Client: The target is a DUF1330 domain-containing protein from Roseovarius: MGARAPHTASQPHQRLKKEVSMSTVMLSQITVKDPEKFQDYLGKSKSVAGRYGAELLYAGQVQDVLHGTPVAHRMIVMVRFPDRAALRGWFDDPEYKAIVPLREAASDQVLVAYSDAS

My starting antibody Fv, numbered sequentially along each chain, is: VH: EVQLVESGGGLVKPGGSLRLSCAASGFDFNKYAMSWVRQTPEKRLEWVATIKSSGKKKYFPDSVQGRFTISRDNAKNSLYLQMNSLRAEDTAVYYCARKIFIYFEPEDGSWGQGTTVTVSS VL: DIVMTQTPLSLSVTPGQPASISCKSSQSVQNDLGMNLLNWYLQKPGQSPQLLIYLASNRASGVPDRFSGSGSGTDFTLKISRVEAEDVGVYYCLQDLNYPLTFGGGTKVEIK

Computed backbone of the complex, before any changes:
Amino acid sequence: MGARAPHTASQPHQRLKKEVSMSTVMLSQITVKDPEKFQDYLGKSKSVAGRYGAELLYAGQVQDVLHGTPVAHRMIVMVRFPDRAALRGWFDDPEYKAIVPLREAASDQVLVAYSDAS
Amino acid sequence: EVQLVESGGGLVKPGGSLRLSCAASGFDFNKYAMSWVRQTPEKRLEWVATIKSSGKKKYFPDSVQGRFTISRDNAKNSLYLQMNSLRAEDTAVYYCARKIFIYFEPEDGSWGQGTTVTVSS
Amino acid sequence: DIVMTQTPLSLSVTPGQPASISCKSSQSVQNDLGMNLLNWYLQKPGQSPQLLIYLASNRASGVPDRFSGSGSGTDFTLKISRVEAEDVGVYYCLQDLNYPLTFGGGTKVEIK
Repeated sequence: MGARAPHTASQPHQRLKKEVSMSTVMLSQITVKDPEKFQDYLGKSKSVAGRYGAELLYAGQVQDVLHGTPVAHRMIVMVRFPDRAALRGWFDDPEYKAIVPLREAASDQVLVAYSDAS
Repeated sequence: EVQLVESGGGLVKPGGSLRLSCAASGFDFNKYAMSWVRQTPEKRLEWVATIKSSGKKKYFPDSVQGRFTISRDNAKNSLYLQMNSLRAEDTAVYYCARKIFIYFEPEDGSWGQGTTVTVSS
Repeated sequence: DIVMTQTPLSLSVTPGQPASISCKSSQSVQNDLGMNLLNWYLQKPGQSPQLLIYLASNRASGVPDRFSGSGSGTDFTLKISRVEAEDVGVYYCLQDLNYPLTFGGGTKVEIK
């Protein structure tokens, strides 16, 4: 399902006008402690994140270590937001803040925001 | 190592009641939602009830809503199904099943061996 | 309610030959993470149902690799690459996304 970016030199002026917005990817690295609470957290978090244009890119677990030291958390979730302001809006939303105790009871997570590579 | 053992089945007349029990071992019962599933004489599988790990949230299909009650005792690792106002169509083998949670290790998906309920006049 | 339609109703298979069973849902069975909450069970003669496949494609513990699941959304397939005598029984799919939880009608697999 991965789309290739069109990096040809065609139409640079159009790219300047339409590609102003930068997407932001949040990676959550997750150890689940309580699966029922985690399922509840996911539903509630998705409801809030949807208002900020969030799009799930991938969710999965470590199966094989191909090289190097394995990460501590076995599960990842990758979410794209339209821009950094949308991600920060979601994370600081009072409705999301109200879910944080559930997140912490259900799991141990590291949430990191990444910019597009340029 | 997961074990689920159902008991309490038997022959009952229409309108009667039965209480089924399921003894669980070999896993952390307190962390899992539990379900009852029944198999009719025609070999159809039908979901009957689910109870969340805390015991507070319970779900039923329309066919048994208001007649069946599900409960659990987490201290005793036990699951129960109280069946009231029984009808002939409730005749089935009743299985206790642990809900599969995709975030734990791969599962063997254990169901119990079942207990038979026959509703007949 | 999500209706699960399972085909065929029965299969008679020469030992060592492949088998394929279809399960179609009336609505998507994907959760909020895009995971398909679709399980396959086998009930061998005289036994309770046992899990073969969860999340549409993951083999349960102890399940031989001749069993594979595939599909997404509403269309799912269980394949047995080489049917053995121990594979006889009735196969069921289950959606575990929404209440009421619903099963397919079953597919009986026999050796001929």

Consultant: All structures and binding effects here are model predictions, so experiments could show something different.

Client: Is binding preserved with HC Tyr103 to His?

Consultant: Yes, essentially preserved in the prediction, so the start remains the running best. In CDR-H3, Tyr lies against target Val32, Pro35, Phe38, Leu42 and Met75 and hydrogen-bonds to Gln39. The smaller His keeps only Val32 and Pro35, and the pose shifts. The contacts don't explain why this costs so little.

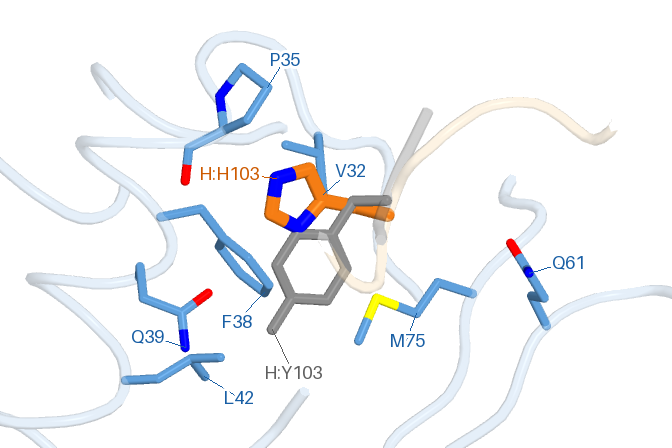
HC Tyr103 to His near target Val32, Pro35 and Phe38, with the old side chain gray, the new one orange and target residues blue. Throughout, dashed lines are the polar contacts of just the one model drawn; the text follows the consensus of the predictions, so the two can differ.

Client: Does LC Gly34 to Arg compromise recognition?

Consultant: No, predicted recognition improves, making this the running best. Gly, in CDR-L1, only grazes target strand residue Leu56. Arg rests against it and hydrogen-bonds to its backbone, so the added reach probably helps.

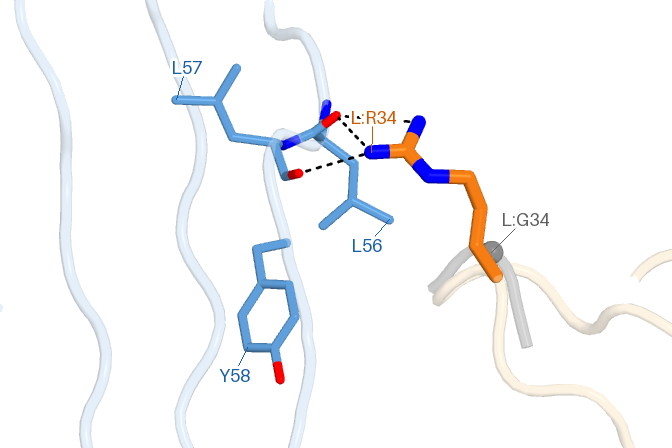
LC Gly34 to Arg beside target Leu56, Leu57 and Tyr58.

Client: What happens with HC Tyr103 to Gln plus LC Leu33 to Glu?

Consultant: Predicted binding gets weaker, with no reliable pose. LC Leu33 normally covers target Leu42, Leu56, Ala59 and Val77. A charge may suit that hydrophobic patch poorly, but the loss of the Tyr ring could also matter.

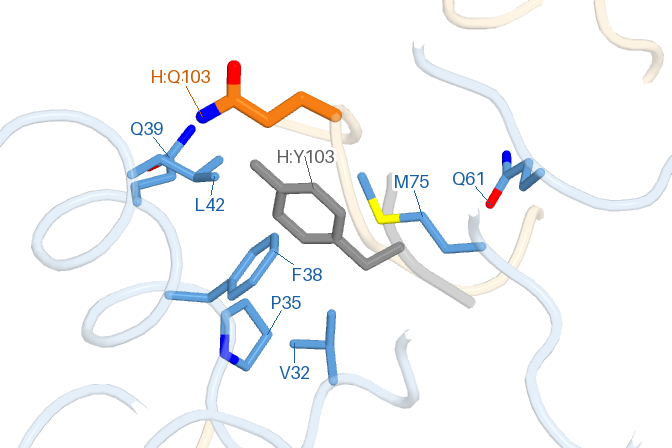
HC Tyr103 to Gln, laid onto the earlier pose, near target Val32, Pro35 and Phe38.

Client: Is binding preserved with HC Ala33 to Tyr, Phe101 to Asn and Phe104 to Glu?

Consultant: Preserved and greatly improved, by prediction; this becomes the running best. Where Ala hardly reached target Glu36, HC Tyr33 in CDR-H1 leans on it and hydrogen-bonds to Asp34. The Phe rings only touched target Pro35 and Val32. HC Asn101 and Glu104 both hydrogen-bond to Val32's backbone, while contacting Pro35 and Thr31 respectively. The pose shifts, and HC Ser53 loses its bonds to target Glu36. This strand edge seems to favor polar partners, though no single mutation can take the credit.

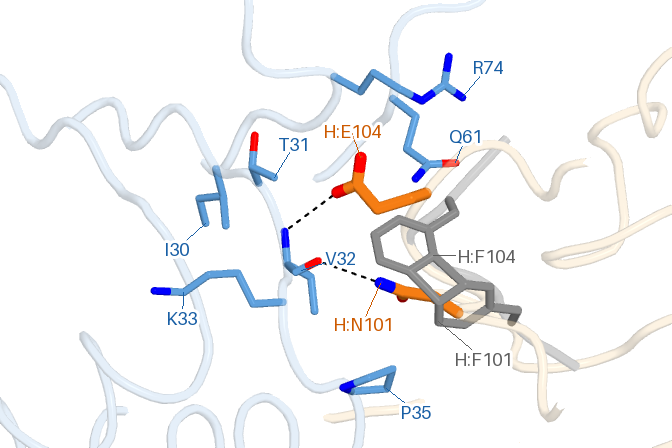
HC Phe104 to Glu and Phe101 to Asn near target Thr31, Val32 and Pro35.

Client: Do HC Glu104 to Arg and LC Asp96 to Ser compromise recognition?

Consultant: Yes, predicted recognition is compromised. Arg keeps the bond to target Val32 but loses Thr31, and may be repelled by nearby target Arg74. Neither residue at LC 96 makes steady contact, though an indirect effect is possible.

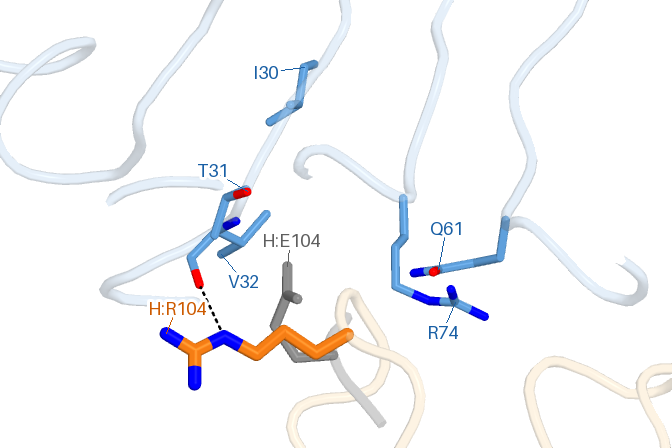
HC Glu104 to Arg near target Thr31, Val32 and Arg74.

Client: What if we go with HC Asn101 to Phe and Glu104 to Phe?

Consultant: Modelled binding gets much weaker. The rings touch target Pro35 and Val32 but lose the hydrogen bonds to Val32's backbone. HC Tyr33 is still present, so the polar pair evidently matters.

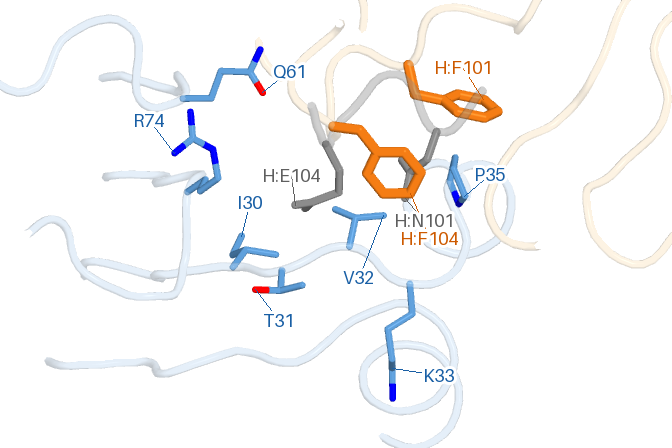
HC Glu104 to Phe and Asn101 to Phe near target Val32 and Pro35.

Client: Is binding preserved with HC Glu105 to Lys, LC Leu33 to Arg and LC Tyr99 to Ile?

Consultant: No, it's predicted to fall sharply, and the pose is uncertain. The mutant puts a positive charge near target Arg74, another at the hydrophobic patch, and removes the Tyr that hydrogen-bonds to target Glu36. Any of these could hurt.

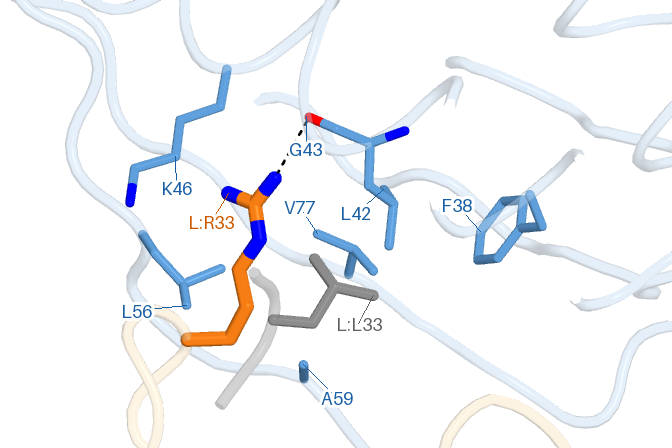
LC Leu33 to Arg near target Phe38, Leu42 and Val77.

Client: Do LC Asp32 to Phe and Arg34 to Lys compromise recognition?

Consultant: Yes, in the model they do. Phe lies along the target helix but gives up Asp's salt bridge to Lys46 and hydrogen bond to Gly43's backbone. Lys loses the bond to target Leu56 and scarcely touches it. Either loss could be responsible.

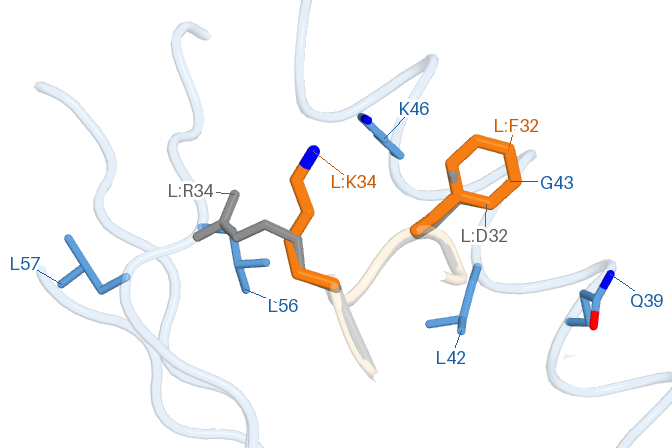
LC Asp32 to Phe and Arg34 to Lys near target Gly43, Lys46 and Leu56.

Client: What happens with HC Tyr33 to Ala, Ile102 to Asp and Glu104 to Gly?

Consultant: Predicted binding gets far weaker. Ala loses the bond to target Asp34, and Gly loses Thr31 and Val32. HC Asn101 also lets go of target Val32. HC Asp102 gains a backbone hydrogen bond to target Gln61, which Ile only brushed, but apparently cannot compensate.

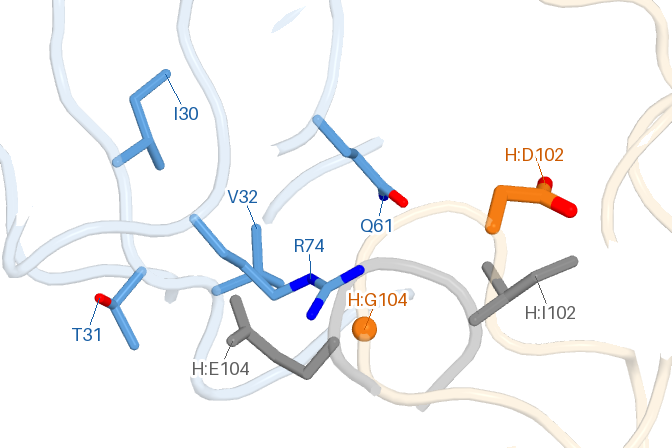
HC Glu104 to Gly and Ile102 to Asp near target Thr31, Val32 and Gln61.

Client: Is binding preserved with HC Tyr33 to Lys and LC Arg34 to Phe?

Consultant: No, it's computed to be greatly reduced. Lys still touches target Glu36 and Phe touches Leu56, but the hydrogen bonds to Asp34 and Leu56 disappear. Lys forms no salt bridge, so opposite charge alone seems insufficient here.

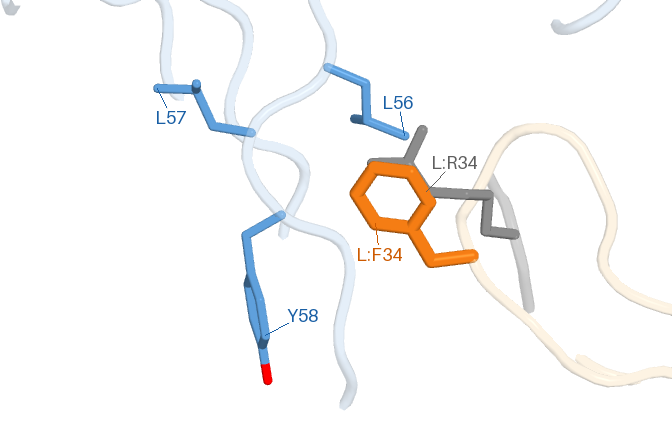
LC Arg34 to Phe beside target Leu56, Leu57 and Tyr58.

Client: Do HC Gly109 to Pro and LC Met35 to Phe compromise recognition?

Consultant: No, predicted recognition improves, and this is the new running best. Met touches target Gly60 and Met75; the flat Phe ring also covers Ala59 and Gln61. HC Lys99 gains a salt bridge to target Glu36, while LC Arg34 loses its hydrogen bond. Pro, like Gly, has no steady contact but might stiffen CDR-H3, so the credit is uncertain.

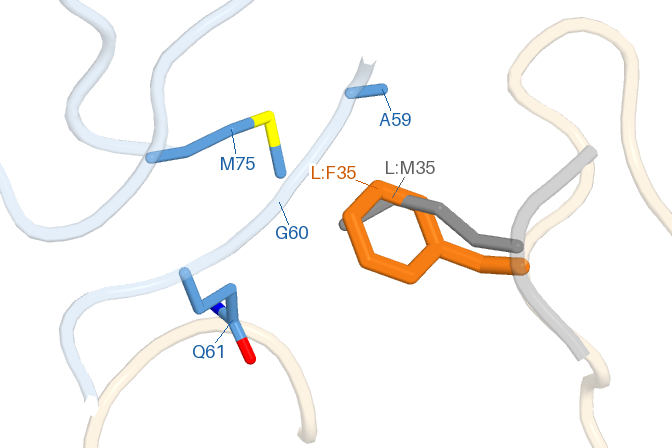
LC Met35 to Phe near target Ala59, Gly60, Gln61 and Met75.

Client: What happens if we go with LC Leu55 to Tyr?

Consultant: Binding is expected to get much weaker. Tyr, in CDR-L2, presses on target Gln61, which Leu barely reaches. Elsewhere, HC Asn101 loses its bond to target Val32 and HC Lys99 its bridge to Glu36. Despite some new contacts, the bulkier ring may unsettle CDR-H3.

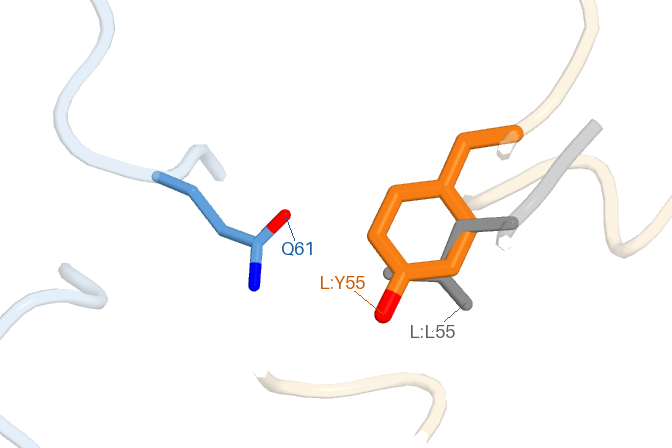
LC Leu55 to Tyr beside target Gln61.

Client: Is binding preserved with LC Asp32 to Tyr, Leu33 to Phe and Arg34 to Lys?

Consultant: No, the prediction is much weaker. Phe meets the same target residues as Leu, but Tyr forfeits the bonds to Gly43 and Lys46, and Lys draws away from Leu56. This echoes the earlier mutant at LC 32 and 34, though Phe could also crowd the patch.

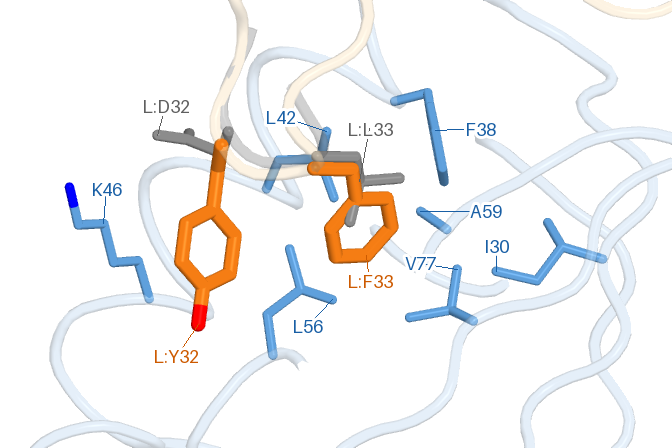
LC Leu33 to Phe and Asp32 to Tyr near target Phe38, Leu42 and Lys46.

Client: Does LC Leu33 to Pro compromise recognition?

Consultant: Yes, severely in the model. Pro keeps most of the hydrophobic patch but misses target Phe38, and LC Asp32 loses its bond to target Gly43. Pro is probably too short and may distort the loop.

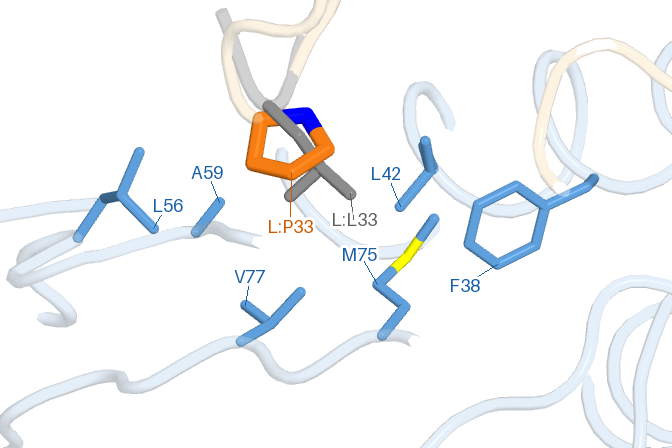
LC Leu33 to Pro near target Phe38, Leu42 and Val77.

Client: What happens with LC Leu97 to Gln?

Consultant: Predicted binding gets far weaker. This CDR-L3 Leu hydrogen-bonds through its backbone to target Gln39. The mutant loses that bond, and HC Tyr103 engages target Gln39 instead. Leu may hold the loop in position, but the contacts hardly explain so large a drop.

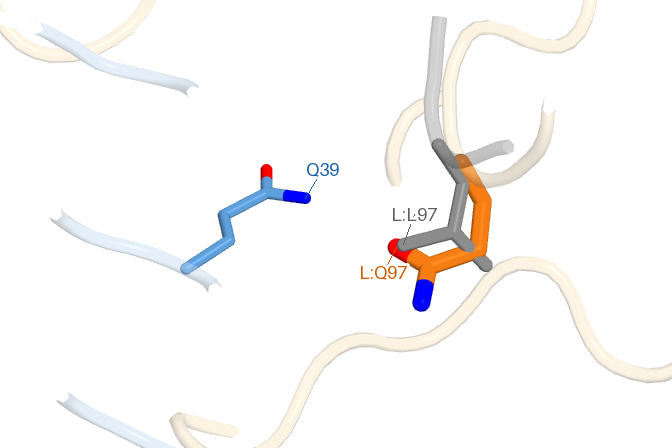
LC Leu97 to Gln beside target Gln39.

Client: Which design is best overall?

Consultant: The one carrying HC Tyr33, Asn101, Glu104 and Pro109 with LC Arg34 and Phe35. It is predicted to bind far better than the start, with a confidently modelled interface: VH: EVQLVESGGGLVKPGGSLRLSCAASGFDFNKYYMSWVRQTPEKRLEWVATIKSSGKKKYFPDSVQGRFTISRDNAKNSLYLQMNSLRAEDTAVYYCARKINIYEEPEDPSWGQGTTVTVSS VL: DIVMTQTPLSLSVTPGQPASISCKSSQSVQNDLRFNLLNWYLQKPGQSPQLLIYLASNRASGVPDRFSGSGSGTDFTLKISRVEAEDVGVYYCLQDLNYPLTFGGGTKVEIK

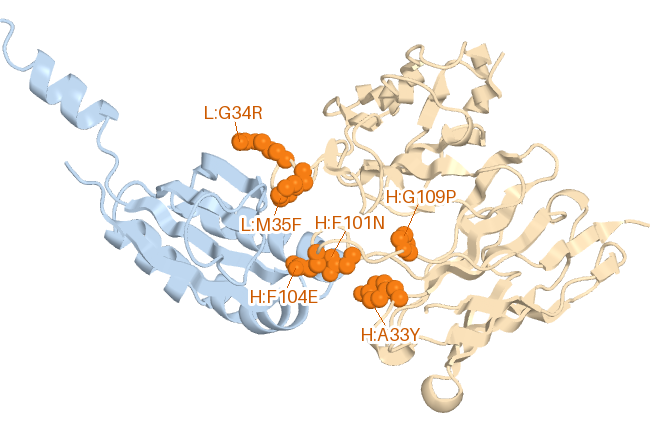
The final complex, with the target pale blue, the binder pale orange and side chains that differ from the start as orange spheres.

Client: So what does this target want from a binder?

Consultant: The predictions favor hydrophobic cover bordered by polar bonds. LC Leu33 fills the patch around target Phe38, Leu42 and Val77, LC Phe35 covers Ala59 to Gln61, and LC Arg34 reaches Leu56. HC Tyr103 sits on target Val32 and Pro35, where His was tolerated in the starting design.

On the polar side, they favor HC Asn101 and Glu104 at target Val32's backbone, HC Tyr33 at Asp34, and HC Lys99 and LC Tyr99 at Glu36. Acidic LC Asp32 and HC Glu105 pair with target Lys46 and Arg74.

They argue against Pro at LC 33, Tyr at LC 55 and Gln at LC 97. On the less direct evidence of combined mutations, they also disfavor charge at LC 33, positive residues near target Arg74, and aromatic rings in place of the hydrogen-bonding residues at HC 101, HC 104 and LC 32.